Substitutions in a minibinder against a phosphoribosyltransferase

The target was a phosphoribosyltransferase, or possibly one domain of it, and the binder was a helical protein of 64 residues. The site combined a largely hydrophobic helix face with neighboring strand and loop segments bearing polar and charged groups.

Target sequence: MKIRNYSWNDFDAAVMASQRPEGKSLYGLPRGGLIFAVALSHKYNLPLIDYPDSHTILIDDIADKGKNIYKARQQFGLLTAVVLVKRHSCRASNILFIEEVKTEDWIVFPWENKEKAQEDYRQYISRK

Starting binder: MSDEVKELVEIAMKLIIRLAGGSPEKREIAKNRYGDAVIKQLARHSGKTPEEVEKLAEEILKSQ

Computed backbone of the complex, before any changes:
Amino acid sequence: MKIRNYSWNDFDAAVMASQRPEGKSLYGLPRGGLIFAVALSHKYNLPLIDYPDSHTILIDDIADKGKNIYKARQQFGLLTAVVLVKRHSCRASNILFIEEVKTEDWIVFPWENKEKAQEDYRQYISRK
Amino acid sequence: MSDEVKELVEIAMKLIIRLAGGSPEKREIAKNRYGDAVIKQLARHSGKTPEEVEKLAEEILKSQ
């Protein structure tokens, strides 16, 4: 396991590679999902909303175990999700992704504090 | 307001400005299109009022 820095260039490429979400509105899961949702809203002229409905697409940055998506679905219904990165081990249904990864690399997104992310990584490793 | 929420507001507002193309008129249109939803979602996430988050966003945008 190693640290993978997900750059703003990687983010721009992901937005460029994206397909128009098949829905009427977008809801970004804080924190990084909101950033991706703004970019998709801009590219596809889809409204951002602050409370999902049955035509809303959930947007997140990574689906590791799908915890945040599962939590959102308990509140808002069985909505399709779109993420930047999905781990192959994530078995949650209806998650579309820009990139699927088989590794367990620790991904640091460009909006994250790098010093805190490195601290979190060291704490994670120390518990193994 | 936590440093984490401040960072997210700053990044979101800078992204909105970047996507709008940078002119003052386009920034105002993008603020109106995306800003309300971003502010409300961040307020809910942080436990802050929308007014508190909006004030921070305005301060960040004015510092440009």
């Amino acid at each position: 396991m190693k640290i993978r820095n997900y750059s703003w260039n990687d983010f721009d490429a992901a937005v460029m590679a994206s397909q128009r979400p098949e829905g009427k509105s977008l809801y970004g899961l804080p924190r990084g999902g909101l950033i991706f949702a703004v970019a998709l809203s801009h590219k596809y002229n889809l409204p951002l909303i602050d409370y999902p409905d049955s035509h809303t697409i959930l947007i997140d940055d990574i689906a590791d175990k799908g915890k945040n998506i599962y939590k959102a679905r308990q509140q808002f219904g069985l909505l399709t999700a779109v993420v930047l990165v999905k781990r192959h081990s994530c078995r949650a249904s209806n998650i579309l992704f820009i990139e699927e990864v088989k590794t367990e690399d620790w991904i640091v997104f460009p909006w994250e504090n790098k010093e805190k992310a490195q601290e979190d990584y060291r704490q994670y490793i120390s518990r193994k | 307001m936590s440093d984490e929420v401040k960072e997210l507001v700053e990044i979101a507002m800078k992204l909105i400005i970047r996507l709008a193309g940078g002119s003052p008129e386009k920034r105002e249109i993008a603020k109106n299109r995306y800003g309300d939803a971003v502010i409300k979602q961040l307020a809910r996430h942080s436990g802050k009022t929308p007014e508190e988050v909006e004030k921070l966003a305005e301060e960040i945008l004015k510092s440009q």

All complexes here were modeled, so structures and binding outcomes alike were predicted, not measured.

At the start, binder helix 1 lay across target W8, R31, I35, V38 and H42, while helix 3 covered target P30, L34 and L48 through D50. Each trial modified the incumbent, meaning the best design so far, and was compared with it.

Trial 1 changed R to Y at position 18 in helix 1, where the arginine formed a salt bridge with target D12. Calculations indicated that this disfavored complex formation. The variant could not be placed reliably, leaving open whether the lost charge or the bulky ring was responsible.

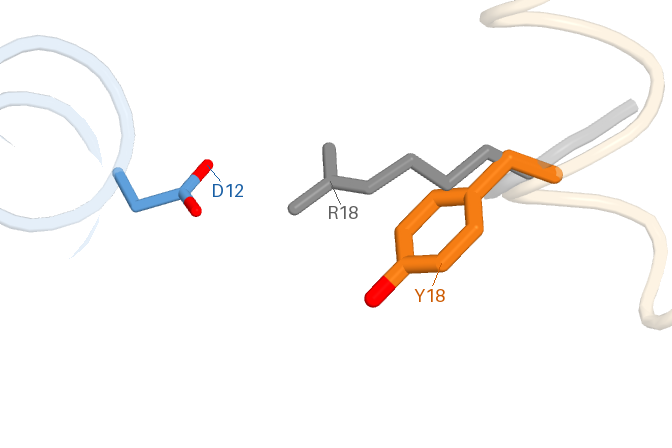
R to Y at position 18 beside target D12, with the old side chain gray, the new one orange and target residues blue. Dashes in these pictures mark polar contacts in a single prediction; the discussion ignores those that don't recur across predictions.

Trial 2 changed L to W at position 8 in helix 1, plus A to V at position 37 and H to E at position 45 in helix 3. The old residues touched target R31, L48/I49 and P30, respectively. The design was predicted to improve on the incumbent and replaced it. The tryptophan spread over target R31, G32, I35 and W111, the valine added target D50, and the glutamate added target R31. More buried surface plausibly helped, though this trial could not divide the credit.

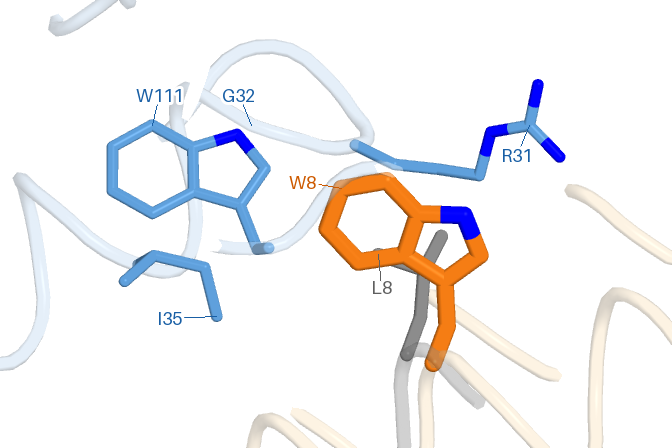
L to W at position 8, with target R31, G32, I35 and W111.

Trial 3 changed V to F at position 37, where valine rested against target L48, I49 and D50. The modeled complex formed about as readily, so valine stayed. The ring reached target Y27 and L34 but left D50, and binder Q41 lost its hydrogen bond to the target G28 backbone. Gains and losses may have canceled.

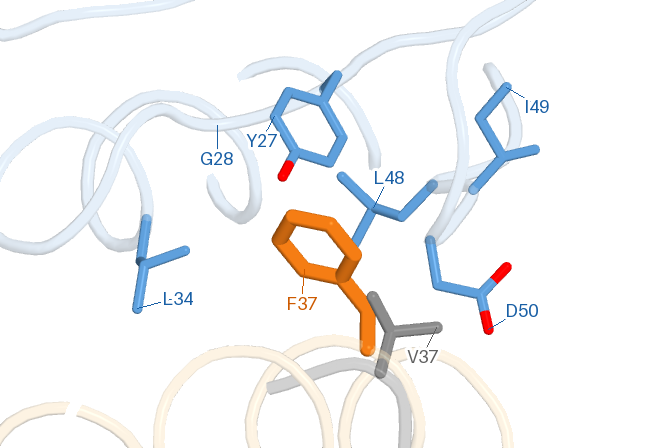
V to F at position 37, with target Y27, G28, L34, L48, I49 and D50.

Trial 4 changed W to L at position 8, where tryptophan covered target R31, G32, I35 and W111. The substitution was predicted to reduce affinity. Leucine reached only R31, suggesting that the broad indole ring filled space a smaller side chain could not.

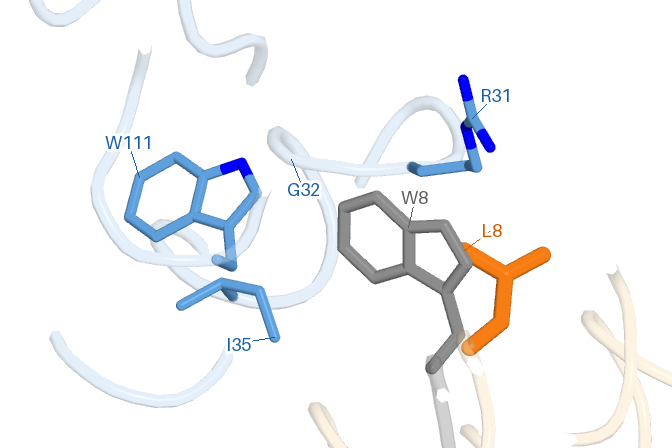
W to L at position 8, with target R31, G32, I35 and W111.

Trial 5 changed E to P at position 4, K to Q at position 40 and E to V at position 45. Binder E4 in helix 1 had a salt bridge with target R31, binder K40 in helix 3 grazed target D50, and binder E45 touched target P30 and R31. Calculations indicated that the set disfavored binding, and gave no dependable arrangement. Removing charges complementary to the target could have hurt, as could proline in a helix.

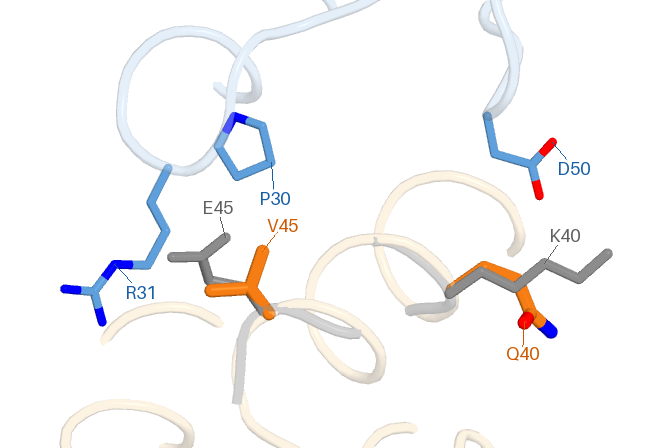
E to V at position 45 and K to Q at position 40, with target P30, R31 and D50.

Trial 6 changed R to H at position 18, again replacing the partner of target D12. The prediction was roughly equivalent to the incumbent, which was kept. Histidine only brushed D12, so the salt bridge appeared dispensable, and tyrosine's earlier cost more likely reflected its size or shape.

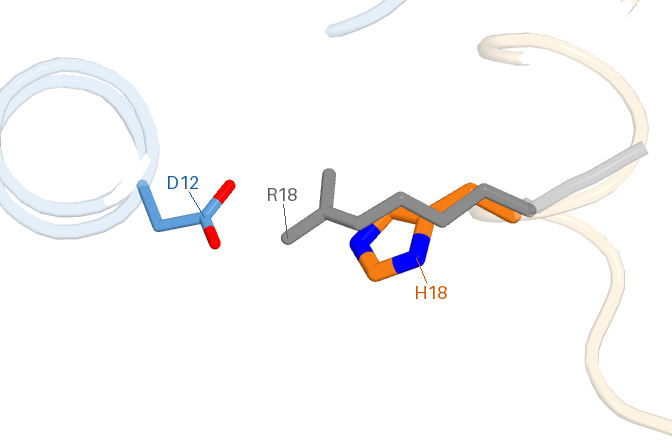
R to H at position 18, with target D12.

Trial 7 changed W to L at position 8, with V to A at position 38 and L to I at position 42 in helix 3. The tryptophan covered the patch around target R31, the valine lightly touched target V38 and L48, and the leucine met target L34. The complex was predicted to form far less readily, and its geometry was uncertain. Losing tryptophan had already been costly alone, and the other substitutions may have compounded that.

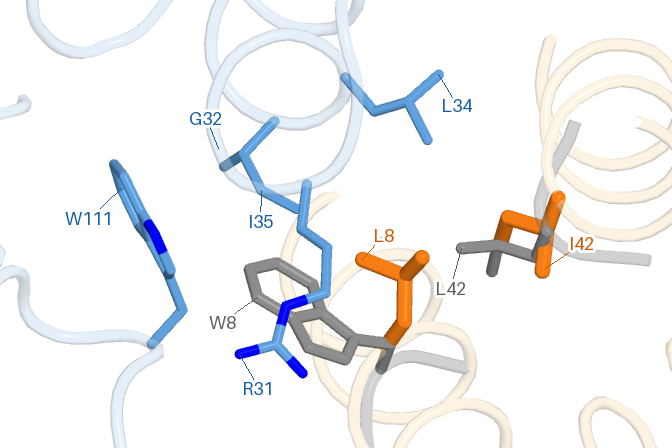
W to L at position 8 and L to I at position 42, with target R31, G32, L34, I35 and W111.

Trial 8 changed L to M at position 19, V to M at position 38 and K to L at position 40. Binder L19 in helix 1 lay against target V38 and H42, binder V38 skimmed target V38 and L48, and binder K40 grazed target D50. The combination was predicted to lower affinity. No trustworthy placement emerged, so contacts could not explain the loss.

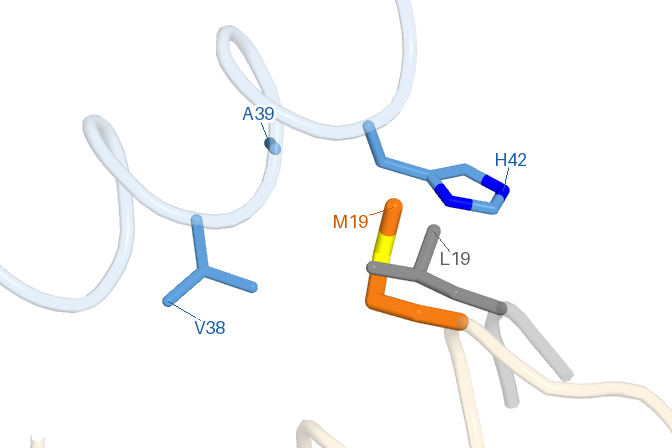
L to M at position 19, with target V38, A39 and H42.

Trial 9 changed R to Q at position 33 in helix 2, where arginine hydrogen-bonded to target N45. Calculations indicated that this strongly favored complex formation, and it became the incumbent. Glutamine hydrogen-bonded to the side chain and backbone of target S41, nestled against N45 and L46, and made a backbone-to-backbone hydrogen bond with L48. Binder Y34 also gained contact with target L48, although binder Q41 lost its bond to target G28. The shorter, neutral amide, both donor and acceptor, probably let this segment settle against the target loop.

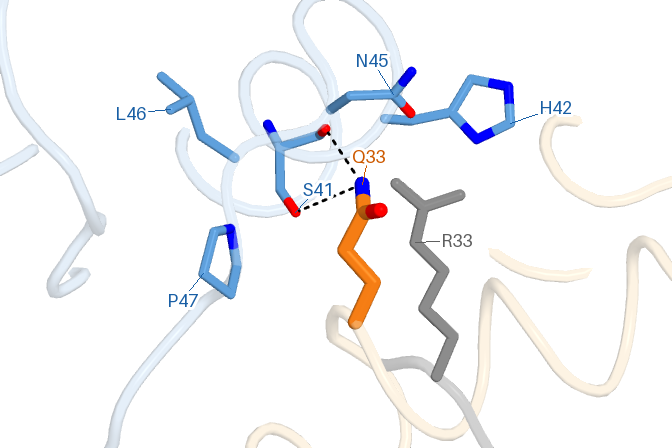
R to Q at position 33, with target S41, H42, N45, L46 and P47.

Trial 10 changed A to T at position 12, V to A at position 38 and K to A at position 55. Binder A12 in helix 1 grazed target I35, binder V38 now met target L34, and binder K55 in helix 4 had no lasting contact. The prediction was worse than the incumbent. Threonine still just grazed target I35, while binder I11 lost that contact and the new A38 only skimmed target L34. Looser hydrophobic packing was a plausible cause.

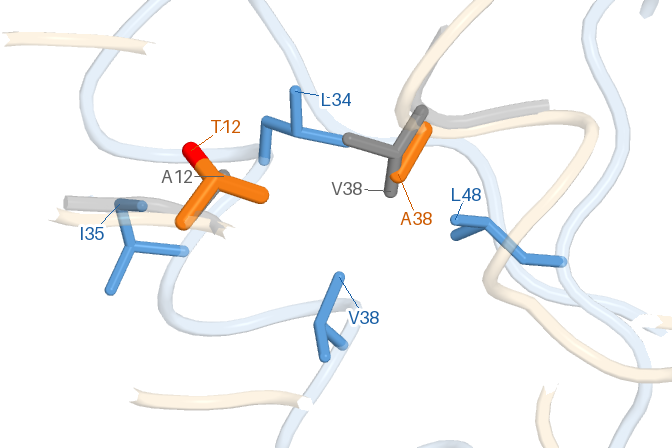
V to A at position 38 and A to T at position 12, with target L34, I35, V38 and L48.

Trial 11 changed L to F at position 15, A to L at position 30 and D to N at position 36. Binder L15 in helix 1 sat against target I35 and V38, while the others, in helices 2 and 3, had no steady partners. The modeled complex formed about as readily, and the incumbent stayed. Phenylalanine added target W8, F11 and A39, and the new leucine brushed target H42. However, binder W8, I11 and L19 each lost some packing, so the ring seemingly took over its neighbors' contacts.

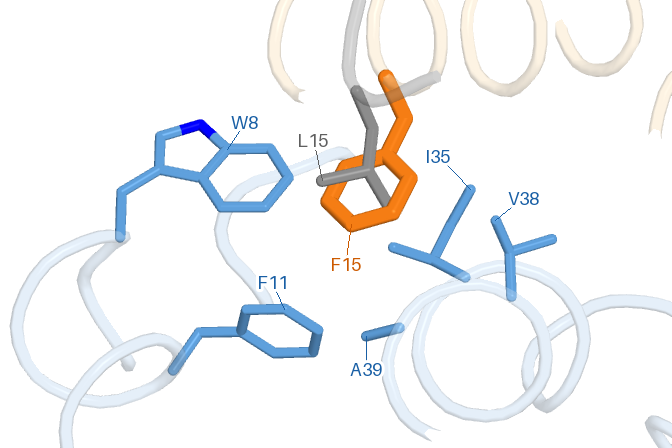
L to F at position 15, with target W8, F11, I35, V38 and A39.

Trial 12 changed only A to T at position 12, at the edge of target I35. It was predicted to reduce affinity. Threonine now pressed against target I35, but binder I11 again lost it. The branched, partly polar side chain probably crowded out a better contact, and threonine also suits helices less than alanine.

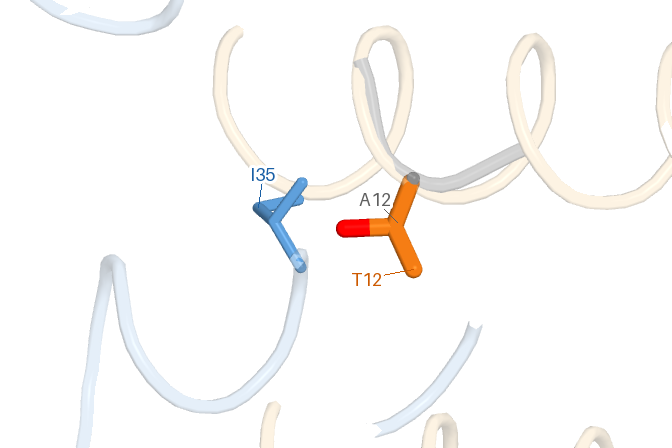
A to T at position 12, with target I35.

Trial 13 changed K to R at position 40, L to I at position 42 and L to H at position 56. The lysine by now formed a salt bridge with target D50, binder L42 met target L34, and binder L56 in helix 4 had no steady contact. Calculations indicated that the set favored binding, and it became the incumbent. Arginine and isoleucine kept the same partners, and histidine found none. Binder W8 shifted from target G32, I35 and W111 toward P30 and L34, hydrogen-bonding to the R31 backbone. That may have helped, but no single substitution could be credited.

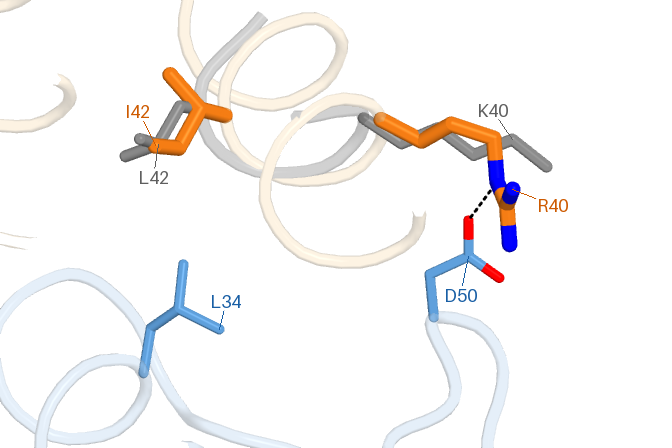
L to I at position 42 and K to R at position 40, with target L34 and D50.

Trial 14 changed E to D at position 4, I to P at position 11 and L to F at position 15, all in helix 1. The glutamate by then only brushed target R31 and K116, the isoleucine lay against target W8, I35 and W111, and the leucine met target I35 and V38. The design was predicted to be worse than the incumbent. Phenylalanine spread as before, but aspartate had no steady partner, proline hardly reached the target, and binder W8 and L19 lost their hydrogen bonds to it. Proline may have both distorted the helix and left a gap.

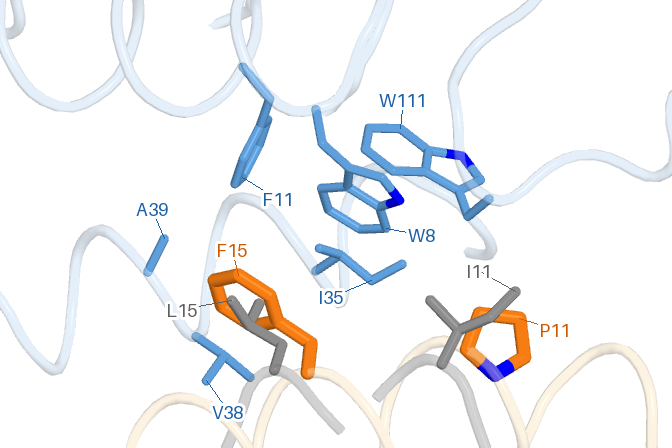
L to F at position 15 and I to P at position 11, with target W8, F11, I35, V38, A39 and W111.

Trial 15 changed I to P at position 11, L to F at position 15 and A to L at position 30, replacing the same hydrophobic pair around target I35 and an alanine without steady contacts. The modeled complex formed less readily. Proline again only skimmed target I35 and W111, and the new leucine brushed target H42. The other substitutions had been tolerated in trial 11, making proline the likeliest cause.

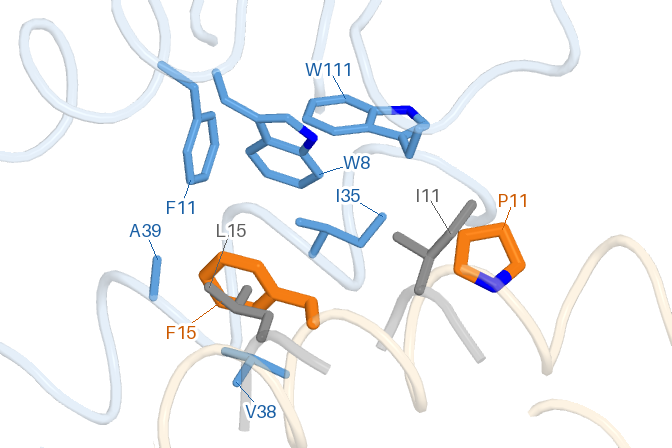
L to F at position 15 and I to P at position 11, with target W8, F11, I35, V38, A39 and W111.

Trial 16 changed I to P at position 11, A to T at position 12 and L to F at position 15, all of which had bordered target I35. The predicted affinity fell sharply. Threonine and phenylalanine touched I35, but proline made little contact, and binder W8 lost its hold on target L34 and the R31 backbone. Threonine's own penalty probably added to the disruption of helix 1.

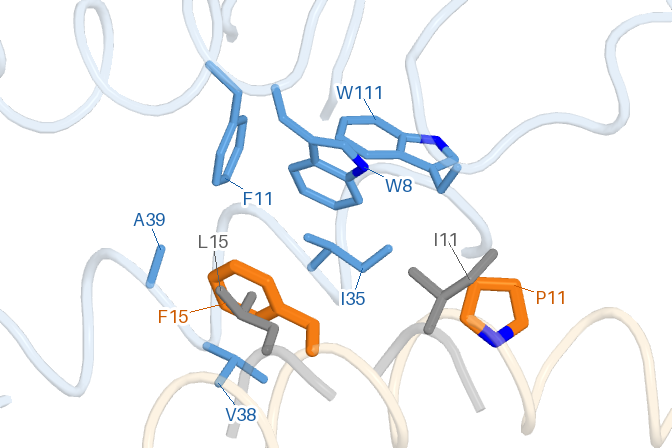
L to F at position 15 and I to P at position 11, with target W8, F11, I35, V38, A39 and W111.

Trial 17 changed E to D at position 4, L to F at position 15 and N to Q at position 32. The glutamate brushed target R31 and K116, the leucine met target I35 and V38, and the asparagine in helix 2 had no steady partner. Calculations indicated that the set disfavored binding. Aspartate formed a salt bridge with target R31, phenylalanine again spread widely, and glutamine found no partner. Binder W8 and L19 lost their hydrogen bonds and binder I11 left target W8, which may have outweighed the gains.

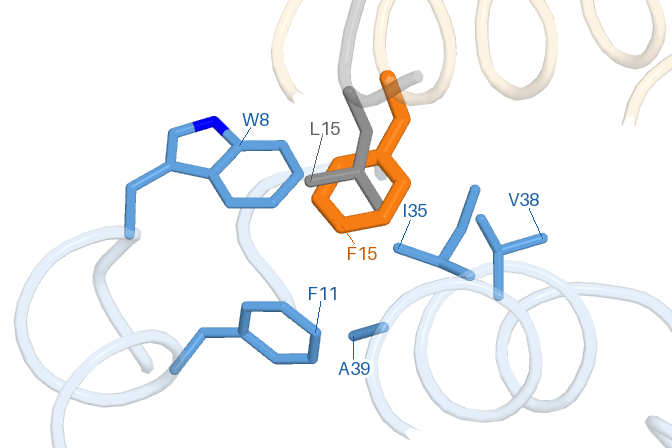
L to F at position 15, with target W8, F11, I35, V38 and A39.

The best design overall came from trial 13 and carried the substitutions of trials 2, 9 and 13. It was predicted to bind far better than the start, with a confidently modeled interface.

Final binder: MSDEVKEWVEIAMKLIIRLAGGSPEKREIAKNQYGDVVIRQIARESGKTPEEVEKHAEEILKSQ

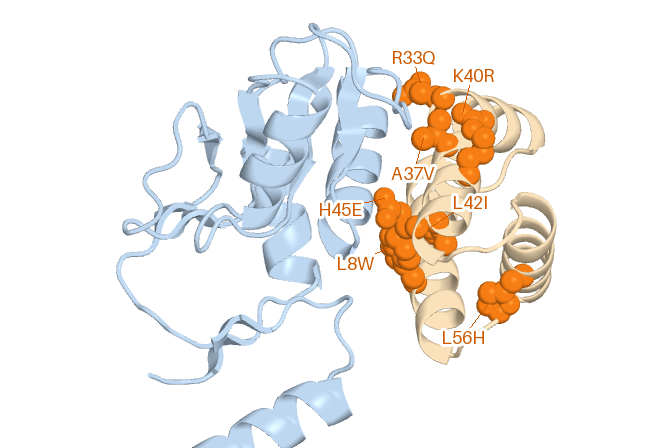
The final complex, with the target pale blue, the binder pale orange and side chains differing from the start as orange spheres.

For this target, the predictions most clearly favored tryptophan at binder position 8, beside target R31, and glutamine at position 33, hydrogen-bonding to target S41. The favored design covered the target's hydrophobic helix face with aliphatic side chains at binder positions 11, 15, 19, 38 and 42, and set binder Y34 against target H42. At the edges, binder V37 met target L48 and I49, binder Q41 bonded to the target G28 backbone, binder R40 and R44 paired with target D50, and binder E45 touched target P30. Position 18 accepted arginine or histidine near target D12.

The predictions argued against leucine at binder position 8, threonine at 12 and tyrosine at 18. Proline in helix 1 and alanine at 38 also fared poorly, though only in combinations. Phenylalanine at 15 or 37 reached more of the target without any predicted gain, so added bulk seemed worthwhile only where neighboring contacts survived.